The target was a MerR family DNA-binding transcriptional regulator from Cellulosimicrobium.

Target sequence: MLRTSDVARATGWSVQQVRDLEALGVLPPAGRSPNGYRTFGDEHVLALRAYRGLATAVGPVVARAVLRDVRTLPLPDAAARVGALH

Starting nanobody, numbered sequentially along the chain: EVQLVESGGGLVQAGGFLRLSCELRGSTLSGYFMAWFRQAPGKEREFVAGMLTSPVYAEFVKGRFTISRDNAKSTVYLQMSSLKPEDTAIYFCARIGVTPTGGGFYFLRYWGRGTQVTVSS

Structure prediction before any mutation:
Amino acid sequence: MLRTSDVARATGWSVQQVRDLEALGVLPPAGRSPNGYRTFGDEHVLALRAYRGLATAVGPVVARAVLRDVRTLPLPDAAARVGALH
Amino acid sequence: EVQLVESGGGLVQAGGFLRLSCELRGSTLSGYFMAWFRQAPGKEREFVAGMLTSPVYAEFVKGRFTISRDNAKSTVYLQMSSLKPEDTAIYFCARIGVTPTGGGFYFLRYWGRGTQVTVSS
């Protein structure tokens, strides 16, 4: 099990970016430790790397539009945060 | 259950052609953004092309590849032309998206095993 900081380091995202992407539904929900900290597995690392590959290849605006079109969490505040990540 | 099966990879010379296929079993293609990613040794997976209704291509494709889909056969295609040695990679088909119930399971739940494309100089 990985902590948020481990996942961020492994994928080149910031801790806040990982949390924002989880909130947007880019990732499967994180697990929780007994103390309530987020925990992540290999599936989260792969999802974060794949999302970077999409966003790098098509830009953050198109990447967000793709997620919206496939019925992800298109919350206005969350979408603005994803846009700010790029 | 849901399964993605890639095929059509192989060894070709630079400038050559390949057509990759991805069959979706256990579900319909309708309503899902289907995508091709690739991964070379020691590199991260990168997006190549994807399609819900209209195609979206990575900039490096530059018109060399064409994605298409046949919903009746539950199959997605990647027609590759003008292949270069830097196109050498394992090519993965993926279904991108979540169920309407909000599971949040994008890239990881539905990936194929990949098909190897090797372009010799």

Every structure and binding outcome here came from computation, not measurement.

## Design 1

F105W/Y106H, in the nanobody's CDR3, was predicted to weaken binding relative to the starting design. One aromatic ring grew and its neighbor became smaller and more polar. Neither sequence could be placed reliably on the target, so contacts offered no explanation.

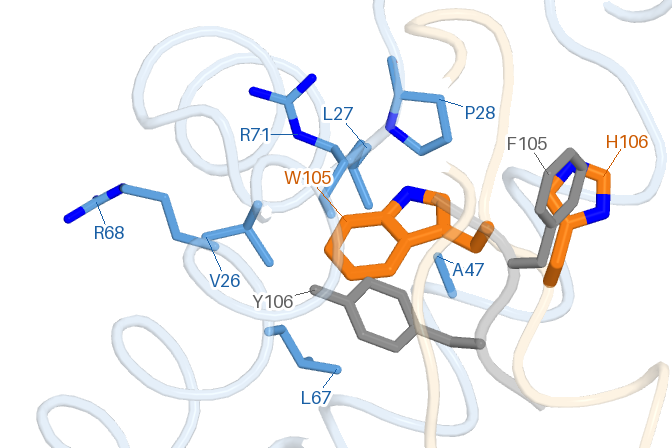
F105W/Y106H near target V26, L27, P28 and L67, with the old binder laid onto the new pose, old side chains in gray, new ones in orange and target residues in blue. Only one of the repeated predictions is pictured each time, with dashes for its possible hydrogen bonds; the text follows the consensus of the predictions, so the two can differ.

## Design 2

F33I/Y57L/F107P, also made from the starting design, was expected to hurt. It removed an aromatic ring from each of the three CDRs, but the binding mode remained uncertain and the loss could not be traced to any one of them.

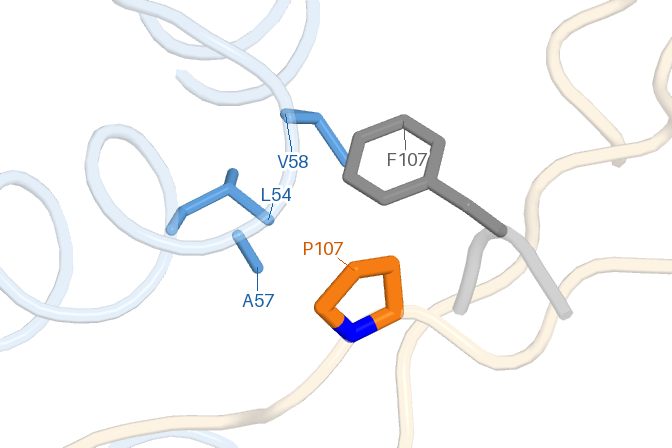
F107P with target L54, A57 and V58, the old binder laid onto the new pose.

## Design 3

G103L/G104K/Y106V was expected to reduce affinity. Replacing two glycines probably restricted CDR3, although there was again no dependable model in which to check this. The starting design remained the running best.

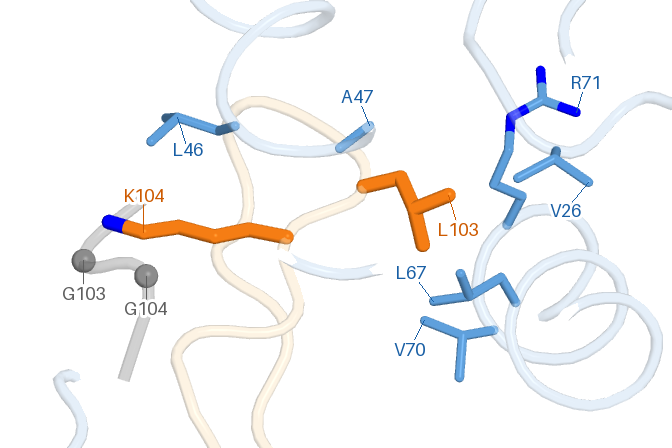
G103L/G104K near target V26, L46, L67 and V70, the old binder laid onto the new pose.

## Design 4

Y32R/R109P was predicted to stabilize the complex greatly. A well-defined binding mode appeared, with the new CDR3 proline against helical residues L46 and A50 of the target. R32, in CDR1, made no consistent contact.

A compact, nonpolar ring suits leucine and alanine better than a long, charged arginine does, and proline may also have fixed the loop in a useful shape. The substitutions were never separated, however, so neither could take sole credit. Both were carried into the new running best.

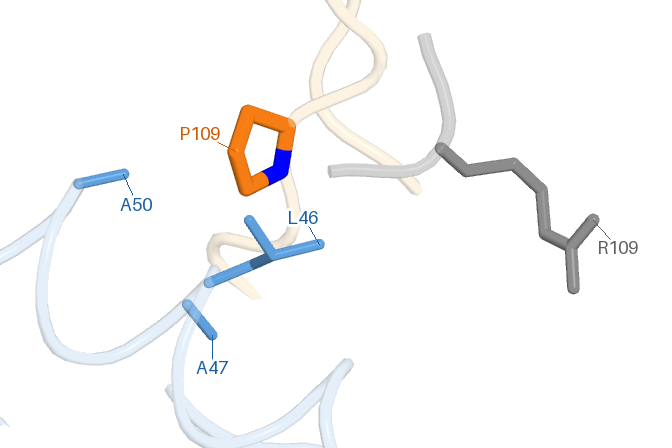
R109P beside target L46, A47 and A50, the old binder laid onto the new pose.

## Design 5

With Y57S/F107M, binding was predicted to weaken sharply. In the running best, CDR3 residue F107 lay against target A50, Y51 and L54, while its backbone hydrogen-bonded to that of target V26. The nanobody's Y57, in CDR2, only grazed target V58.

The variant had no reliable placement. The loss of F107 seemed the likelier cause, since flexible methionine keeps the hydrophobicity of phenylalanine but lacks its flat, rigid face.

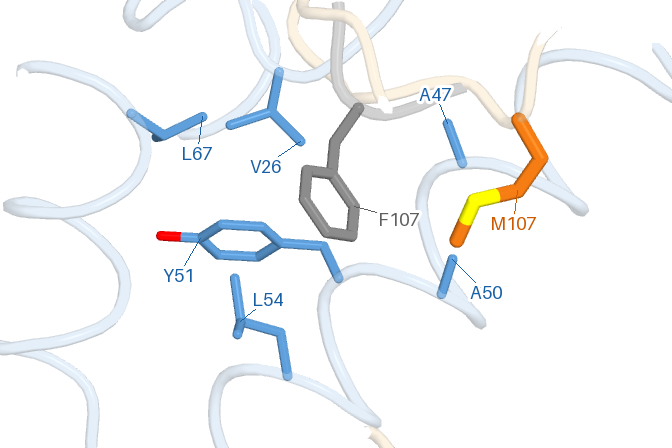
F107M among target V26, A50, Y51 and L54, the variant laid onto the earlier design's pose.

## Design 6

F33N/T53V/L108K was expected to reduce affinity greatly. CDR1 residue F33 had covered target V66 and V70, CDR3 residue L108 had rested against target E43, and CDR2 residue T53 had made no lasting contact.

The defined binding mode disappeared. Polar asparagine was probably a poor cover for two valines. Lysine might in principle have paired with the target's glutamate, but any such benefit did not rescue the combination.

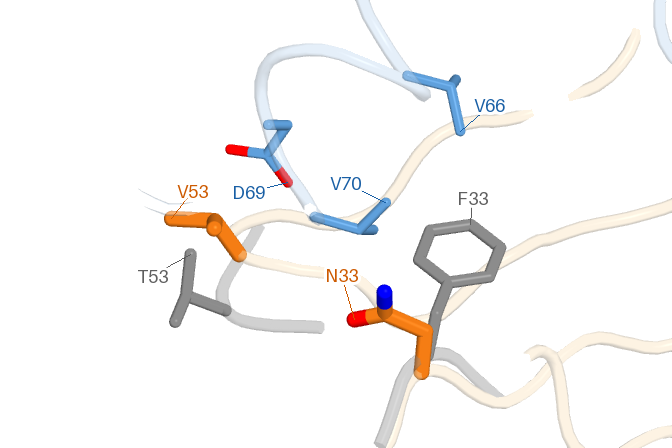
F33N/T53V near target V66, D69 and V70, the variant laid onto the earlier design's pose.

## Design 7

A large destabilization of the complex was predicted for Y106S/F107I. The nanobody's Y106 had stretched along the target loop from G25 to P29, while F107 faced the neighboring helix. Serine is too small to span that loop, and branched isoleucine differs in shape from a phenyl ring. Either change could have explained why the variant no longer settled into a clear position.

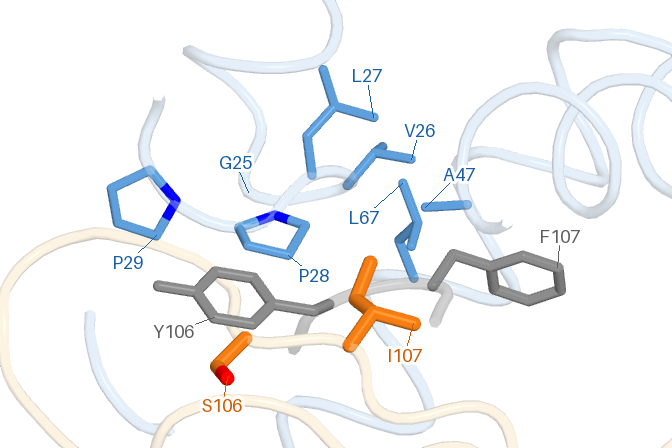
Y106S/F107I by target G25 to P29, the variant laid onto the earlier design's pose.

## Design 8

Y106I/L108F was expected to hurt badly. It removed the ring lying on the target's G25 to P29 loop and put a bulkier residue next to target E43. No trustworthy arrangement remained. Both new side chains were hydrophobic, which suggested that shape mattered here as well as nonpolar character.

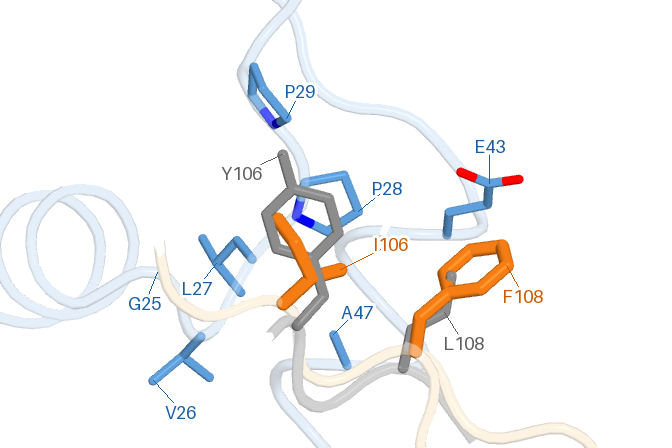
Y106I/L108F with target G25 to P29 and E43, the variant laid onto the earlier design's pose.

## Design 9

Y106F/L108I was predicted to weaken binding substantially. The nanobody shifted on the target: F106 only brushed target V26, I108 had no steady partner, and P109 lost its contact with target L46.

These substitutions merely removed a hydroxyl and moved a side-chain branch. Either might have disturbed a closely fitted CDR3, so the result did not prove that the hydroxyl was needed. Design 4 remained the running best.

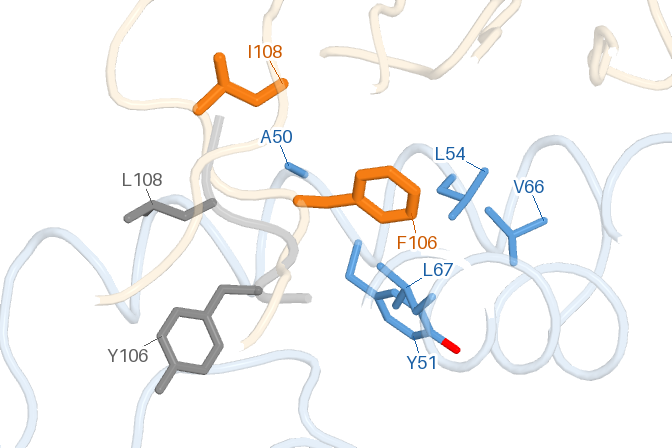
Y106F/L108I with target A50, Y51, L54 and V66, the old binder laid onto the new pose.

## Design 10

L52P/V98A/G103L was expected to enhance affinity. In CDR2, P52 kept the contact that leucine had made with target D69, and neighboring T53 gained a hydrogen bond to that aspartate. In CDR3, L103 lightly touched target L75, where glycine had made no regular contact. Position 98 had no stable partner before or after.

Proline may have shaped CDR2 favorably, but its contribution was not isolated. All three substitutions were retained in the new running best, including G103L, which had been part of an unfavorable combination in design 3.

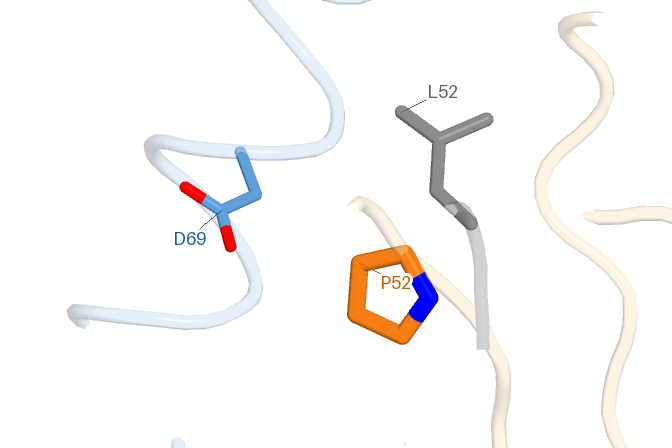
L52P next to target D69, the old binder laid onto the new pose.

## Design 11

For G31R/T53D/G102R, the prediction was a much less stable complex. The nanobody's G31 had just reached target L73 and P74, and its G102 had skimmed target L75 and R81. T53 had been hydrogen-bonded to target D69.

The variant could not be positioned with confidence. Aspartate at 53 may have repelled target D69, while arginine at 102 could have brought another like charge near target R81. Both arginines also added bulk where there had been no side chain.

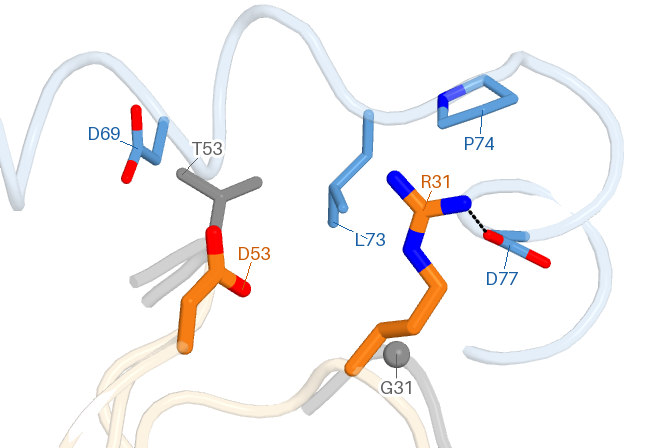
G31R/T53D near target D69, L73, P74 and D77.

## Design 12

S27Y/T53D/Y106R was expected to lower affinity considerably. CDR1 residue S27 had made only marginal contact with target D77, whereas Y106 had covered target L27, P28 and P29. The binding mode became uncertain. Plausible causes were a charged arginine on this nonpolar loop and, once more, an aspartate facing target D69.

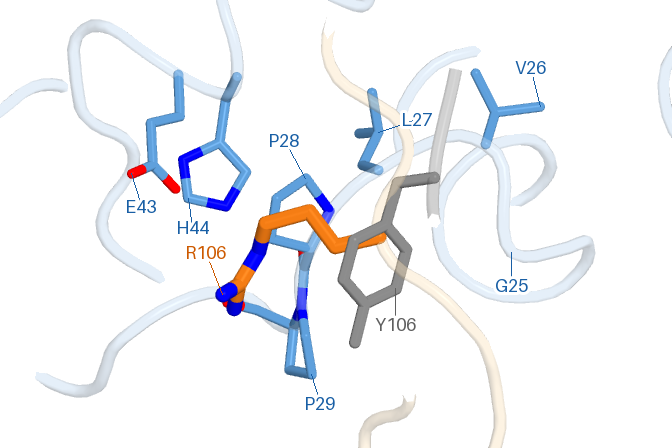
Y106R beside target G25 to P29, E43 and H44, the variant laid onto the earlier design's pose.

## Design 13

S27Y/G102D/L108N was predicted to weaken binding greatly. The nanobody's S27 and G102 had been at the fringe of the interface, near target D77 and target L75 and R81 respectively, while L108 had leaned on target E43.

No convincing placement survived. Leucine may have fitted against the nonpolar stem of the glutamate in a way that asparagine could not, but the other substitutions could also have been responsible. Design 10 stayed the running best.

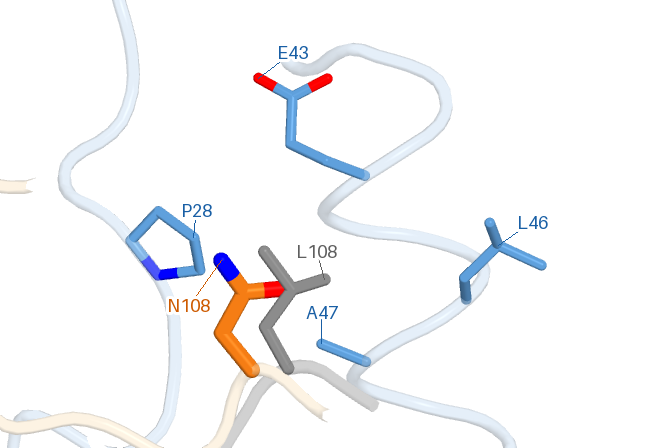
L108N among target P28, E43, L46 and A47.

## Design 14

F105I was predicted to strengthen binding. Phenylalanine at this CDR3 position had contacted target V70 and R71, at the end of a helix. Isoleucine kept V70, reached L73 and L75 in the target's following loop, and formed a backbone hydrogen bond to R71. Elsewhere, the nanobody's I96 gained contact with target V70, A98 with target P76, and Y106 with target G25.

As the only substitution, F105I could be credited with the gain. The smaller, branched side chain probably nestled better among the valine and leucines, letting CDR3 settle more closely. The hydrogen bond from T53 to target D69 was lost, so it was evidently dispensable in the model. This design became the running best.

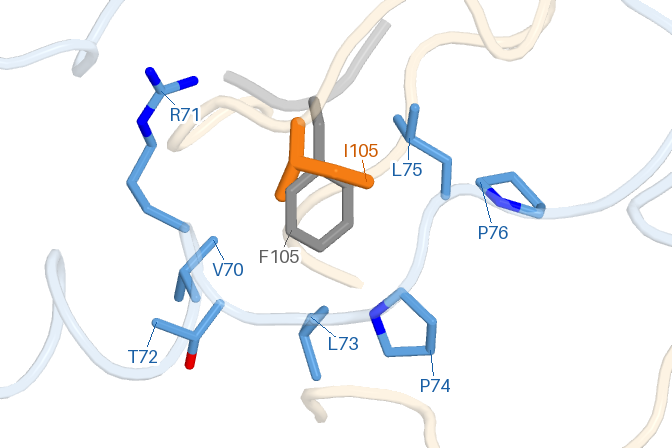
F105I beside target V70, R71, L73 and L75.

## Design 15

I96L/Y106F/F107S was expected to hurt markedly. The nanobody moved, and F106 largely took over the former role of F107, bonding to the backbone of target V26 and contacting target A47, A50, Y51 and L54. S107 lay against target P28, and L96 lacked the contact with target V70 that isoleucine had made.

That another phenylalanine filled the vacated site suggested a preference for an aromatic ring there. The move came at a cost to the nanobody's framework: F37 left target A50, E44 lost its salt bridge to target R52, and F47 lost its backbone hydrogen bond to target G53. Renewed bonding between T53 and target D69 did not compensate.

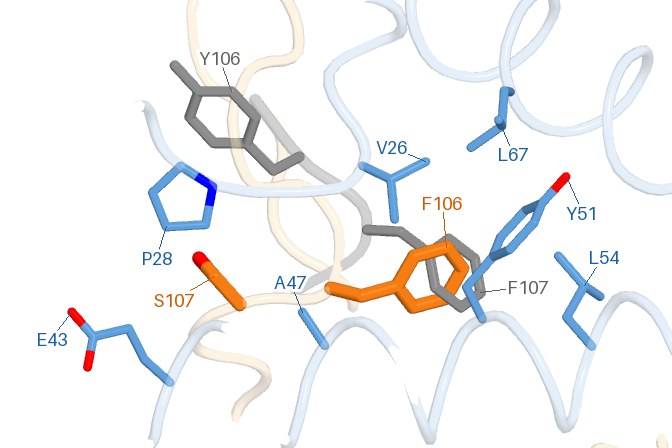
Y106F/F107S with target V26, P28, Y51 and L54, the old binder laid onto the new pose.

## Design 16

I96N/Y110F was predicted to destabilize the complex severely. In CDR3, N96 kept only a glancing contact with target V70, and position 110 had no consistent partner with either ring. The nanobody shifted, A98 left target P76, and I105 lost both target L75 and its hydrogen bond to target R71.

New contacts from T53 to target D69 and from F107 to target L67 did not offset these losses. A polar residue beside V70 probably loosened the hydrophobic cluster, although an indirect effect of Y110F could not be excluded.

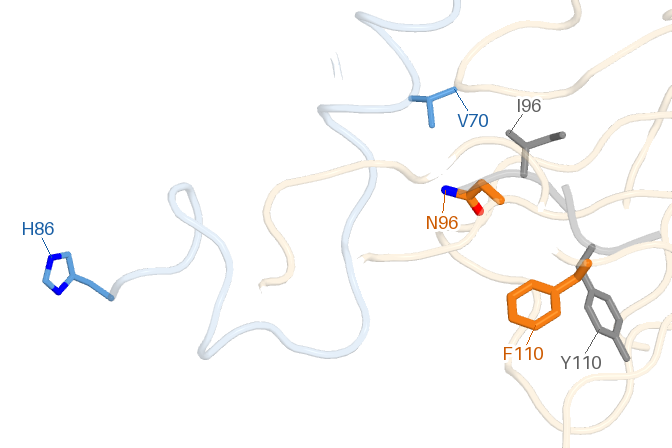
I96N/Y110F with target V70 and H86, the old and new side chains both shown.

## What the predictions favored

Design 14 was the best overall, carrying Y32R/L52P/V98A/G103L/F105I/R109P. It had a confidently modelled interface and was predicted to bind far more strongly than the starting design.

Final sequence: EVQLVESGGGLVQAGGFLRLSCELRGSTLSGRFMAWFRQAPGKEREFVAGMPTSPVYAEFVKGRFTISRDNAKSTVYLQMSSLKPEDTAIYFCARIGATPTGLGIYFLPYWGRGTQVTVSS

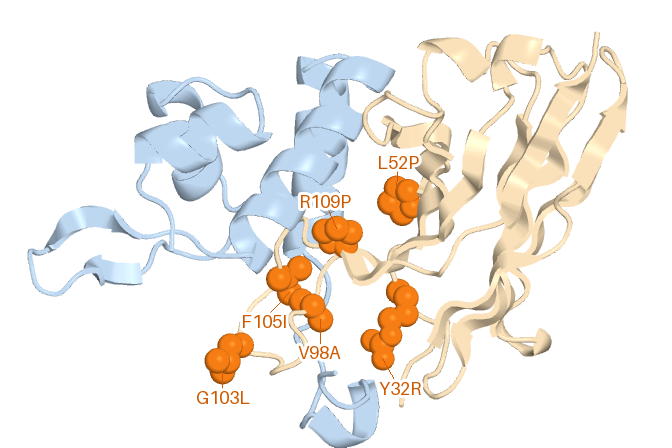
The whole final complex, with the target in pale blue, the nanobody in pale orange and side chains that differ from the start as orange spheres.

The predictions favored a largely hydrophobic interface centered on nanobody positions 105 to 109. Isoleucine was preferred to phenylalanine at 105, against target V70, L73 and L75, and this was the only preference established by a single substitution. The other favored residues were tyrosine at 106 along the target's G25 to P29 loop, phenylalanine at 107 against target A50, Y51 and L54, leucine at 108 by target E43, and proline at 109 on target L46 and A50.

Around this core, the models favored nonpolar cover for target V66 and V70 from F33, helped at V70 by I96. The small nanobody residues P52 and A98 met target D69 and P76, while V56, A58 and E59 in CDR2 extended the contact to target V66 and A57. Framework residues contributed too, with F37 on target A50, F47 on target L54, A57 and V58, and E44 paired with target R52.

The changes to avoid, all judged from combinations, were polar residues at nanobody positions 33 and 96, aspartate at 53 near target D69, and charged replacements for the glycines at 31 and 102. Above all, the predictions favored leaving Y106, F107 and L108 intact, since every design that altered them, even conservatively, was expected to bind more weakly.